Substitutions in a nanobody designed against an archaeal protein

The target was an archaeal succinylglutamate desuccinylase/aspartoacylase catalytic domain-containing protein: MRVEKRGDGDPEFTVIGSLHGDEPAGKNAIETVLGEGLEFERPVQFIVANEKALEKDVRFTECDPNRSFPGDSESKCYEERLAAEIMEQIEGTKVLDLHTTHSYPQPFATFSNLNDTTRDLMRSTGVKEAVYFPDGIGALNEQANAVVVETGYQKTEQAEANAVGVIRNFLADQGVIDGEFERSDPSIFKRFDTVEGDWEFTAENFKKVRAGESFAERGGEKLVAKEDFYPVLMSTEGYNGQLGFKAKKIEELTG

The starting nanobody, numbered sequentially along its chain, was: DVQLVESGGGLVQAGGSLRLSCAASGFTFGDSTMYWGRQAPGKGREWVSGIYWDGDNTYYADSVKGRFTISRDNAKNTLYLQMNNLKPEDTALYYCARESEFADFFDYWGQGTQVTVSS

Structure prediction before any mutation:
């Protein structure tokens, strides 16, 4: 991994990009922000995590790091050793972890721990939607006070631009840099079902589908909702054998 | 309806062996990466072993490596964990889980089967 520190003292904040090597938007956004000559009023660190996987343009080289946290410094798997290094480096900091997706073009958050710290982090990102995954065993956001932001479609200029915006909003809100920011109150969604099969998605993620409405199709066959739900992470051909999730809105953050 | 049902747990003396099974239904088992996890009393959950859809790529936690063997039979929609040279610290609720294609979590879990290793 590569670590870039700014500001005086031990880091209070961490921005991570490219935990997966086929998601370069986070790395590129970090380099953009660092190249802007900003003054850092509080100590922050930036981590370009999986440099080895980035070089090869692969998700991971030996094992998925986001199944390997908190890591093992003596593991035979490179990414398990990398996860241990990341855990040590981020200790005691508030963590923003930048990812990209196949399912949605605007930023949204994911998280595994719902507490005051993760609520503050989500509000600092400016996202409108967040997805609660309490069973993210081996993921960074389960093992740390971290929020993941999915910044858009993988390997797009839009996802990179979104990532720059998310970093700036986060750092400005936290008083790390000077600048304007929007403090958001995202809607929080929790998955209750997975839609199986190779369907064409015909609705919109994070928009309610009502009982009786069609939300997917395959040839002449329509898939019709049996109950109200919110599609989350649904994507035509983005995933093998699964369309995405049905979710319930469990809260909106306020205050 | 996706279901994962574990069986084969029980009480065994240290040094003994057990074979766990996980019967899967409601999805295309052969397209899915599957894991065994465990939870000891008063401890957090941990991953024990995983196997990719093709059966050739496997993962083992260091604590079980060389003692446990994961396998799958896609024709029977069944995941297996052969556990040899069991130790008291292997005592846990063992459960199977399906890896989500969305890569950051697991979306279906079995209820688990208890393994108790007496000293």
């Amino acid at each position: 991994m590569r670590v870039e520190k700014r500001g005086d003292g031990d880091p209070e904040f961490t921005v991570i990009g490219s935990l997966h090597g086929d998601e370069p938007a986070g790395k590129n956004a970090i380099e953009t922000v660092l190249g802007e000559g900003l003054e850092f009023e509080r100590p922050v660190q930036f981590i370009v995590a999986n440099e080895k996987a980035l070089e090869k343009d692969v998700r991971f080289t030996e094992c998925d790091p986001n199944r390997s946290f908190p890591g093992d410094s003596e593991s035979k798997c490179y990414e398990e050793r990398l996860a241990a290094e990341i855990m040590e480096q981020i200790e005691g900091t508030k963590v923003l972890d930048l990812h990209t997706t196949h399912s949605y073009p605007q930023p949204f958050a994911t998280f595994s721990n719902l507490n005051d710290t993760t609520r503050d982090l989500m509000r600092s990102t400016g996202v409108k939607e967040a997805v609660y995954f309490p069973d993210g065993i081996g993921a960074l956001n389960e093992q740390a006070n971290a929020v993941v932001v999915e910044t858009g479609y993988q390997k797009t200029e839009q996802a990179e631009a979104n990532a720059v915006g998310v970093i700036r909003n986060f750092l400005a809100d936290q008083g790390v840099i000077d600048g304007e920011f929007e403090r958001s109150d995202p809607s929080i969604f929790k998955r209750f079902d997975t839609v199986e099969g190779d369907w064409e998605f015909t609705a919109e993620n994070f928009k309610k589908v009502r009982a009786g409405e069609s939300f997917a199709e395959r040839g002449g066959e329509k898939l019709v909702a049996k109950e109200d739900f919110y599609p989350v992470l649904m994507s035509t051909e983005g995933y093998n054998g699964q369309l995405g999730f049905k979710a319930k809105k469990i809260e909106e953050l306020t205050g | 309806d996706v279901q994962l049902v574990e069986s084969g747990g029980g009480l065994v003396q240290a040094g003994g062996s057990l074979r766990l099974s996980c019967a899967a239904s409601g999805f295309t088992f052969g397209d899915s990466t599957m894991y065994w996890g465990r939870q000891a009393p008063g401890k957090g959950r941990e991953w024990v072993s995983g196997i990719y859809w093709d059966g050739d790529n496997t993962y083992y936690a260091d604590s079980v490596k060389g003692r446990f063997t994961i396998s799958r039979d896609n024709a029977k929609n069944t995941l297996y964990l052969q556990m040899n040279n069991l130790k008291p610290e292997d005592t846990a609720l063992y459960y199977c889980a399906r890896e989500s294609e969305f890569a950051d979590f697991f979306d279906y879990w079995g209820q688990g089967t208890q393994v108790t290793v007496s000293s």

Every structure and effect on binding described here was computed, not measured.

The first candidate changed Asp107 to Trp in the binder's CDR3. The aspartate lay against target Arg191, hydrogen-bonded to it through the backbone, and also bonded to Thr194. Computed binding fell sharply. The complex could not be modelled reliably, perhaps because an indole was too bulky for this polar site.

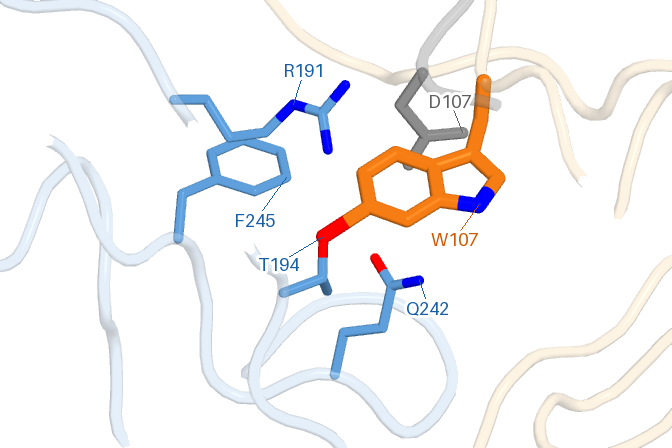
Asp107 to Trp, with the old side chain in gray, the new one in orange, and target Arg191, Thr194, Gln242 and Phe245 in blue. Dashes in these pictures mark polar contacts in a single prediction; the text goes by what most predictions agree on, which may be fewer bonds.

Asp107 to His put a smaller ring at the same position beside target Arg191 and Thr194. It came out far behind the starting design in the prediction. Again no dependable binding mode emerged, which suggested that the site preferred a short acidic side chain.

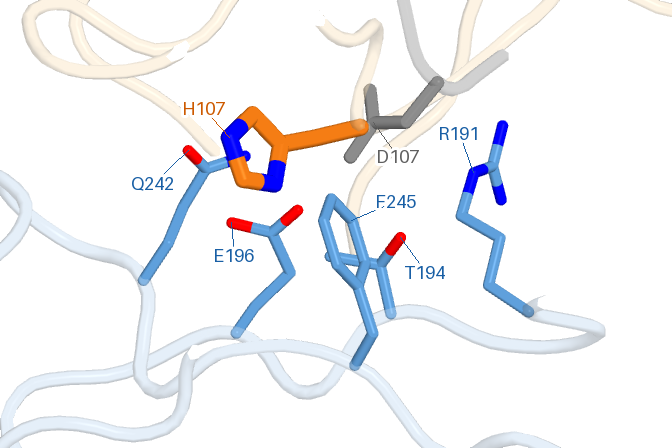
Asp107 to His, with target Arg191, Thr194 and Glu196.

Phe105 to Tyr added a hydroxyl to a CDR3 ring that rested against target Phe133, Arg191 and Phe245. Computed binding went up, and this became the best design so far. The tyrosine touched the same residues, so the contacts alone did not explain the gain.

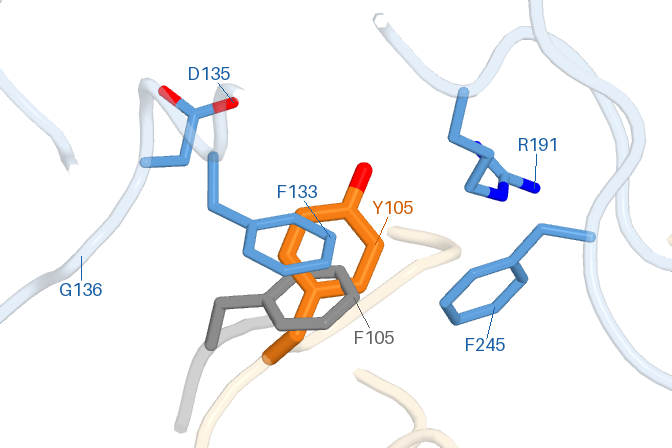
Phe105 to Tyr, with target Phe133, Asp135, Arg191 and Phe245.

With Tyr105 carried forward, Arg98 to Tyr replaced the CDR3 residue that formed a salt bridge with target Glu196. The candidate finished far behind in the prediction. Its placement on the target was uncertain, plausibly because a neutral ring could not replace the charge pair.

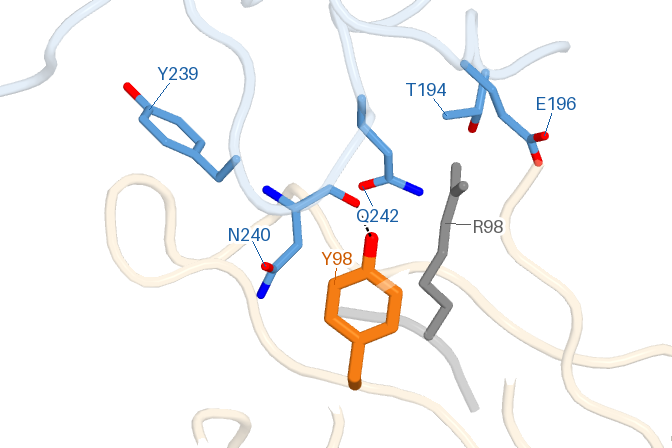
Arg98 to Tyr, with target Thr194, Glu196 and Tyr239.

Ala103 to Tyr enlarged a CDR3 residue that only grazed target Arg67. Computed binding dropped steeply. The tyrosine leaned on target Arg59 and made a backbone hydrogen bond to Arg67, while binder Tyr59 reached target Phe60. However, binder Asp104 lost its salt bridge to target Arg67, which probably cost more than the new contacts returned.

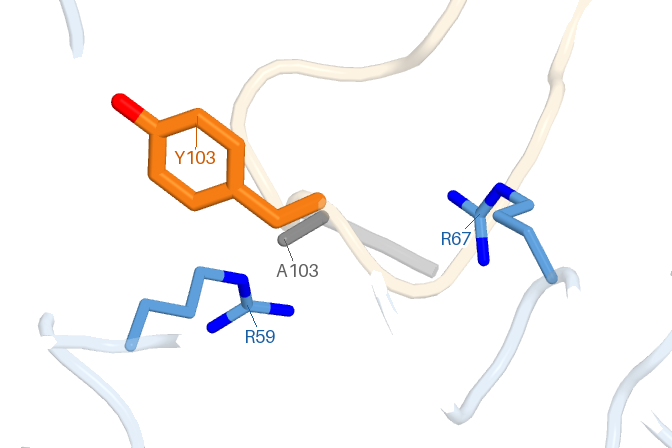
Ala103 to Tyr, with target Arg59 and Arg67.

Tyr105 to Val put a small branched side chain where the ring had met target Phe133, Arg191 and Phe245. This came out behind the best design so far in the prediction. Valine still touched both phenylalanines but not Arg191, and binder Tyr108 lost its hydrogen bond to that arginine. The ring's reach seemed to help hold this patch together.

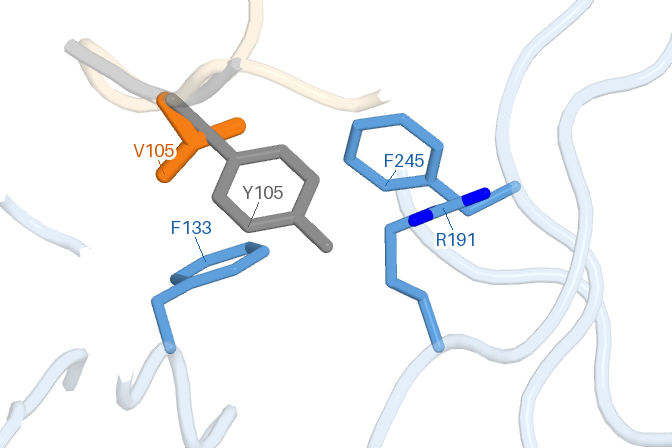
Tyr105 to Val, with target Phe133, Arg191 and Phe245.

Asp104 to Glu lengthened a CDR3 acid that formed salt bridges with target Arg59 and Arg67, touched Asn66 and sat near Asp64. Computed binding went down. The glutamate hydrogen-bonded to target Asn66, but it lost both salt bridges and approached the like charge of Glu150. The extra methylene apparently carried the carboxylate out of register with the arginines.

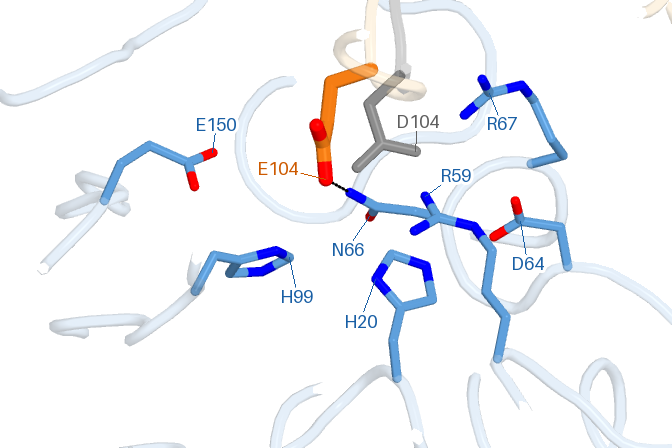
Asp104 to Glu, with target Arg59, Asn66, Arg67 and Glu150.

Tyr105 to Glu exchanged the ring lying against target Phe133, Arg191 and Phe245 for an acid. The prediction put it far behind. No reliable complex formed in the model, and burying a charge beside the phenylalanines likely outweighed any attraction to the arginine.

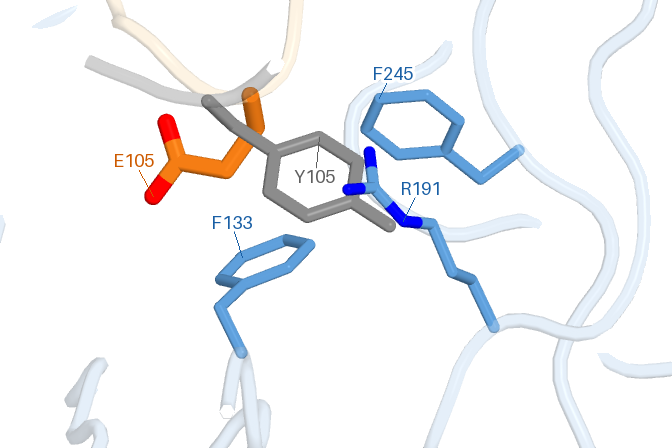
Tyr105 to Glu, with target Phe133, Arg191 and Phe245.

The next candidate combined Glu101 to Tyr, Asp104 to Ser and Asp107 to Glu, all in CDR3. Glu101 had touched target Tyr239 and Asn240, bonding to the latter's backbone. Asp104 had paired with target Arg59 and Arg67, and Asp107 had held target Arg191 and Thr194. Computed binding went down by a wide margin. The model offered no trustworthy arrangement, and although losing the salt bridges was a plausible cause, no single substitution could be blamed.

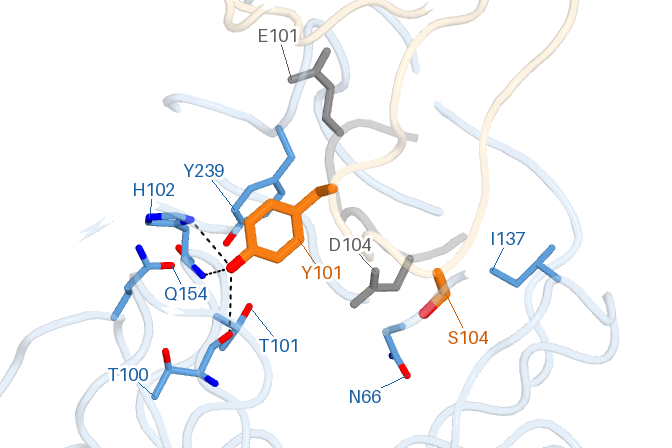
Glu101 to Tyr and Asp104 to Ser, with target Asn66, Ile137 and Tyr239.

Tyr52 to Asn in CDR2 came together with Ser100 to Ala and Tyr105 to Leu in CDR3. Tyr52 had rested on target Phe60, Ser100 had brushed target Phe245, and Tyr105 had covered target Phe133, Arg191 and Phe245. This set landed far behind in the prediction. The binder could not be placed with confidence, possibly because two aromatic contacts were removed at once.

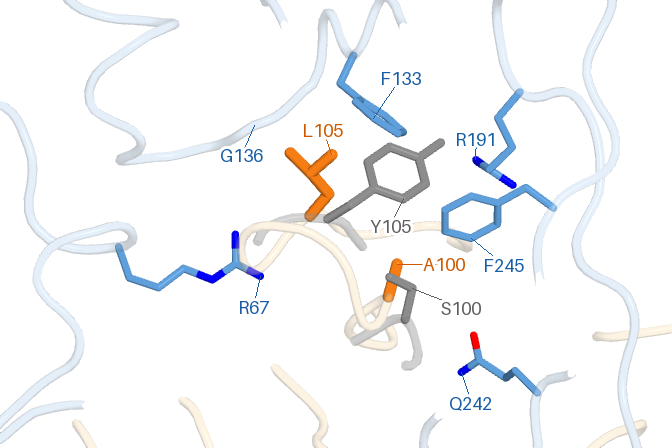
Tyr105 to Leu and Ser100 to Ala, with target Phe133, Arg191 and Phe245.

Phe102 to Tyr added a hydroxyl to the CDR3 ring that contacted target Leu233 and Phe245. Computed binding declined. The tyrosine hydrogen-bonded to target Glu150 and touched Leu233 and Tyr239, but no longer Phe245. Satisfying the hydroxyl may have drawn the ring out of its hydrophobic seat.

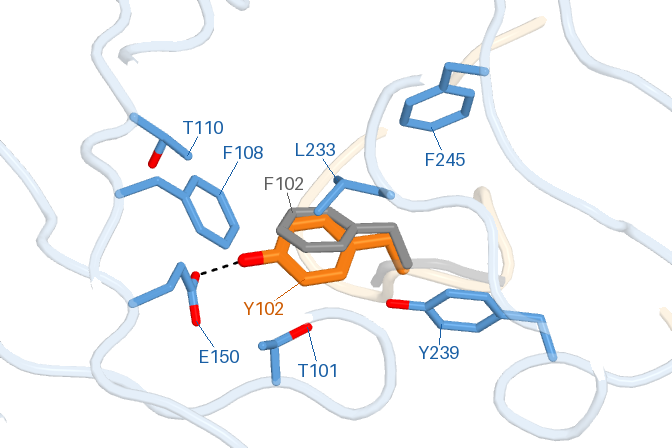
Phe102 to Tyr, with target Glu150, Leu233, Tyr239 and Phe245.

Phe102 to Ile offered target Leu233 and Phe245 a branched aliphatic side chain in place of that ring. It came out ahead in the prediction and joined Tyr105 in the best design so far. Isoleucine kept both contacts and added target Tyr239, Gln242 and Gly244, while binder Ala103 settled against target Phe245. The smaller hydrophobe probably let the loop sit more snugly.

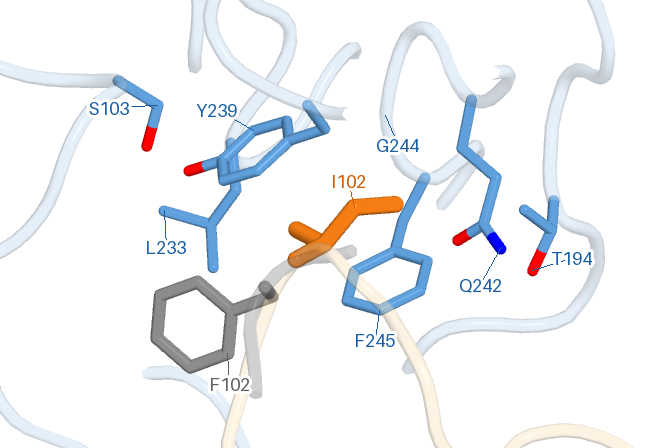
Phe102 to Ile, with target Leu233, Tyr239, Gln242, Gly244 and Phe245.

Phe27 to His in CDR1 was combined with Asp107 to Tyr and Tyr108 to Thr in CDR3. Phe27 had lightly touched target Glu196, Asp107 had bonded to target Arg191 and Thr194, and Tyr108 had hydrogen-bonded to target Arg191, Asp193 and the Thr194 backbone. Computed binding fell a long way. His27 lay against target Glu196, Tyr107 turned to target Arg67, and Thr108 found no lasting partner. Binder Asp1 picked up target Arg191 and Thr194, while binder Asp62 and Glu101 lost hydrogen bonds. CDR3's release of the target strand carrying Arg191 was the likeliest cause.

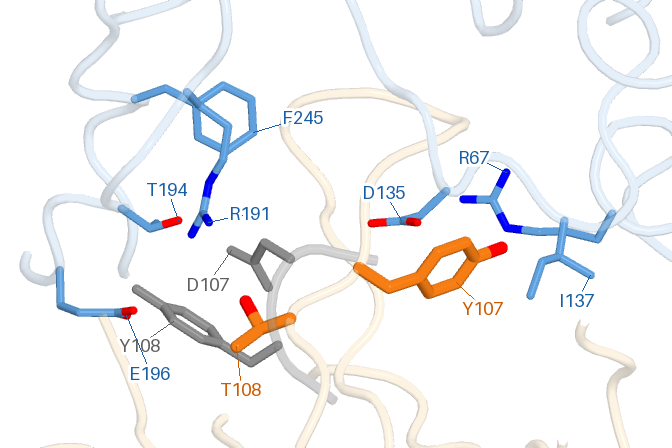
Asp107 to Tyr and Tyr108 to Thr, with target Arg67, Arg191 and Thr194.

Another candidate carried Glu101 to Ile, Tyr105 to Leu and Tyr108 to His. At this stage Glu101 lay along target Tyr239, Asn240 and Gln242, Tyr105 met target Phe133 and Arg191, and Tyr108 bonded to target Arg191, Asp193 and Thr194. The prediction left it far behind the best design so far. Ile101 and Leu105 kept their predecessors' neighbours, but His108 only skimmed target Thr194 and Glu196, and binder Asp107 no longer pressed against target Arg191. That pointed to the lost Tyr108 hydrogen bonds, though this substitution was never tested alone.

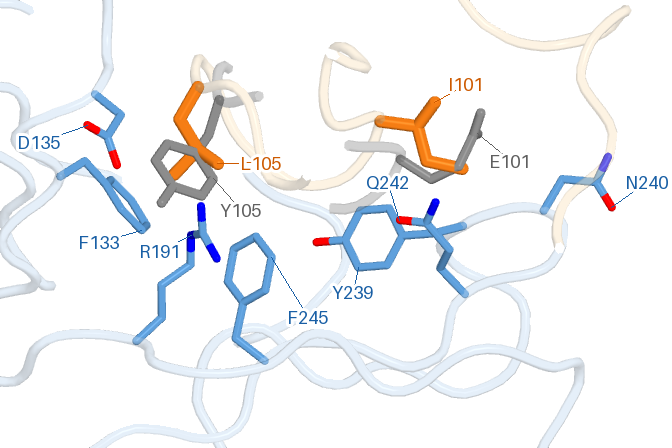
Tyr105 to Leu and Glu101 to Ile, with target Phe133, Arg191, Tyr239 and Asn240.

Trp53 to Tyr and Gly55 to Arg in CDR2 accompanied Glu101 to Gln. Neither CDR2 residue had a steady contact, whereas Glu101 touched target Tyr239, Asn240 and Gln242. Computed binding rose, and all three were carried forward. Arg55 lay against target Phe60 and hydrogen-bonded to its backbone, and Tyr53 just reached target Asn240. Gln101 stayed on target Tyr239 and Asn240, trading a bond to Gln242 for one to the Asn240 backbone. Elsewhere, binder Val2 gained a contact, while Ile102 and Tyr108 lost some packing. The added hold on target Phe60 may have helped, but the credit could not be divided.

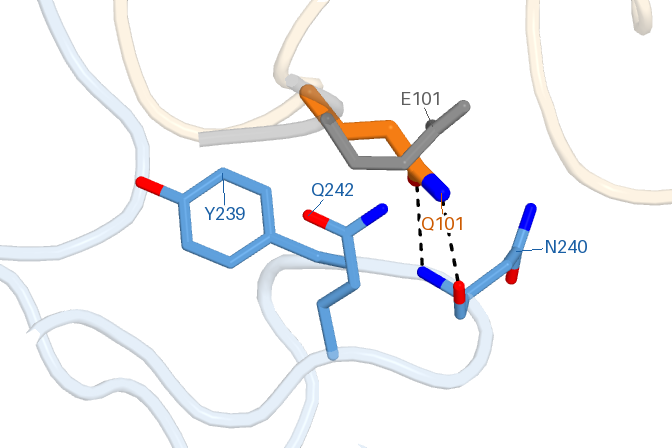
Glu101 to Gln, with target Tyr239, Asn240 and Gln242.

Glu99 to Asp shortened a CDR3 acid that lay against target Arg67 in a salt bridge, near the like charge of Asp64. Computed binding was essentially unchanged, and Glu99 stayed. Aspartate kept the bridge and avoided Asp64 but lost the packing against Arg67, which binder Tyr35 now touched. The charge seemed to matter more than the length here.

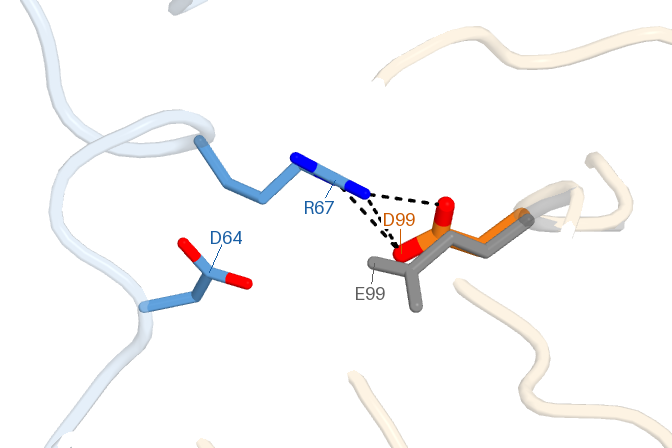
Glu99 to Asp, with target Asp64 and Arg67.

Phe106 to Pro replaced a CDR3 ring that leaned on target Arg67. It came out far behind in the prediction. Proline touched target Asp135 instead, and despite some new contacts elsewhere, binder framework residues Arg45 and Trp47 lost their packing and hydrogen bond, respectively, with target Ile137. Removing the ring and constraining the backbone probably shifted the wider interface.

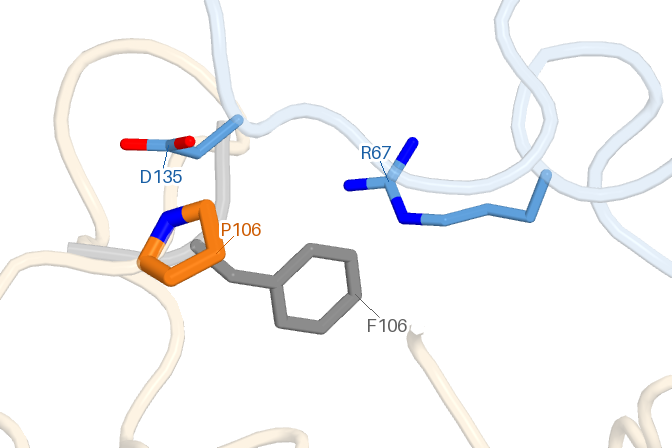
Phe106 to Pro, with target Arg67 and Asp135.

The best design overall carried Trp53 to Tyr, Gly55 to Arg, Glu101 to Gln, Phe102 to Ile and Phe105 to Tyr. It came out far ahead of the start in the prediction, with a confidently modelled interface.

Its sequence was: DVQLVESGGGLVQAGGSLRLSCAASGFTFGDSTMYWGRQAPGKGREWVSGIYYDRDNTYYADSVKGRFTISRDNAKNTLYLQMNNLKPEDTALYYCARESQIADYFDYWGQGTQVTVSS

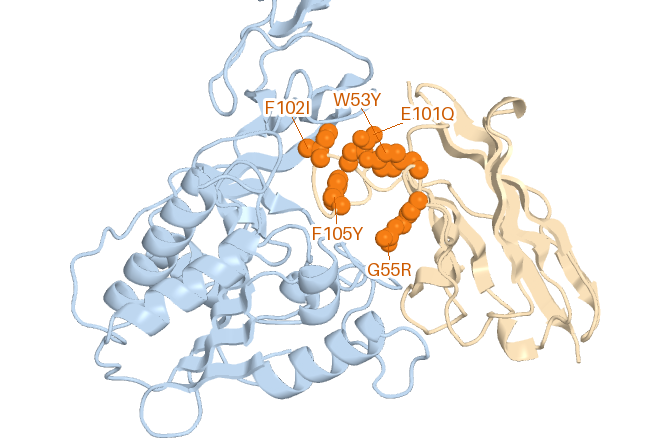
The whole final complex, with the target in pale blue, the binder in pale orange, and side chains that differ from the start as orange spheres.

The predictions favored a binder whose CDR3 set hydrophobic residues among precisely placed polar ones. They preferred a compact hydrophobe, Ile102, against target Leu233 and Phe245, and an aromatic, best Tyr105, against target Phe133 and Arg191. Around these they favored Arg98 opposite target Glu196, either acid at binder position 99 for target Arg67, and the short Asp104 for target Arg59 and Arg67. The preferred design also kept Phe106 on target Arg67, Asp107 and Tyr108 along the target strand from Arg191 to Thr194, CDR2 on target Phe60, and the framework on target Asp135 and Ile137. On the binder, the predictions argued against bulky rings at 103 or 107, tyrosine at 98 or 102, a longer acid at 104, a small or acidic residue at 105, and proline at 106.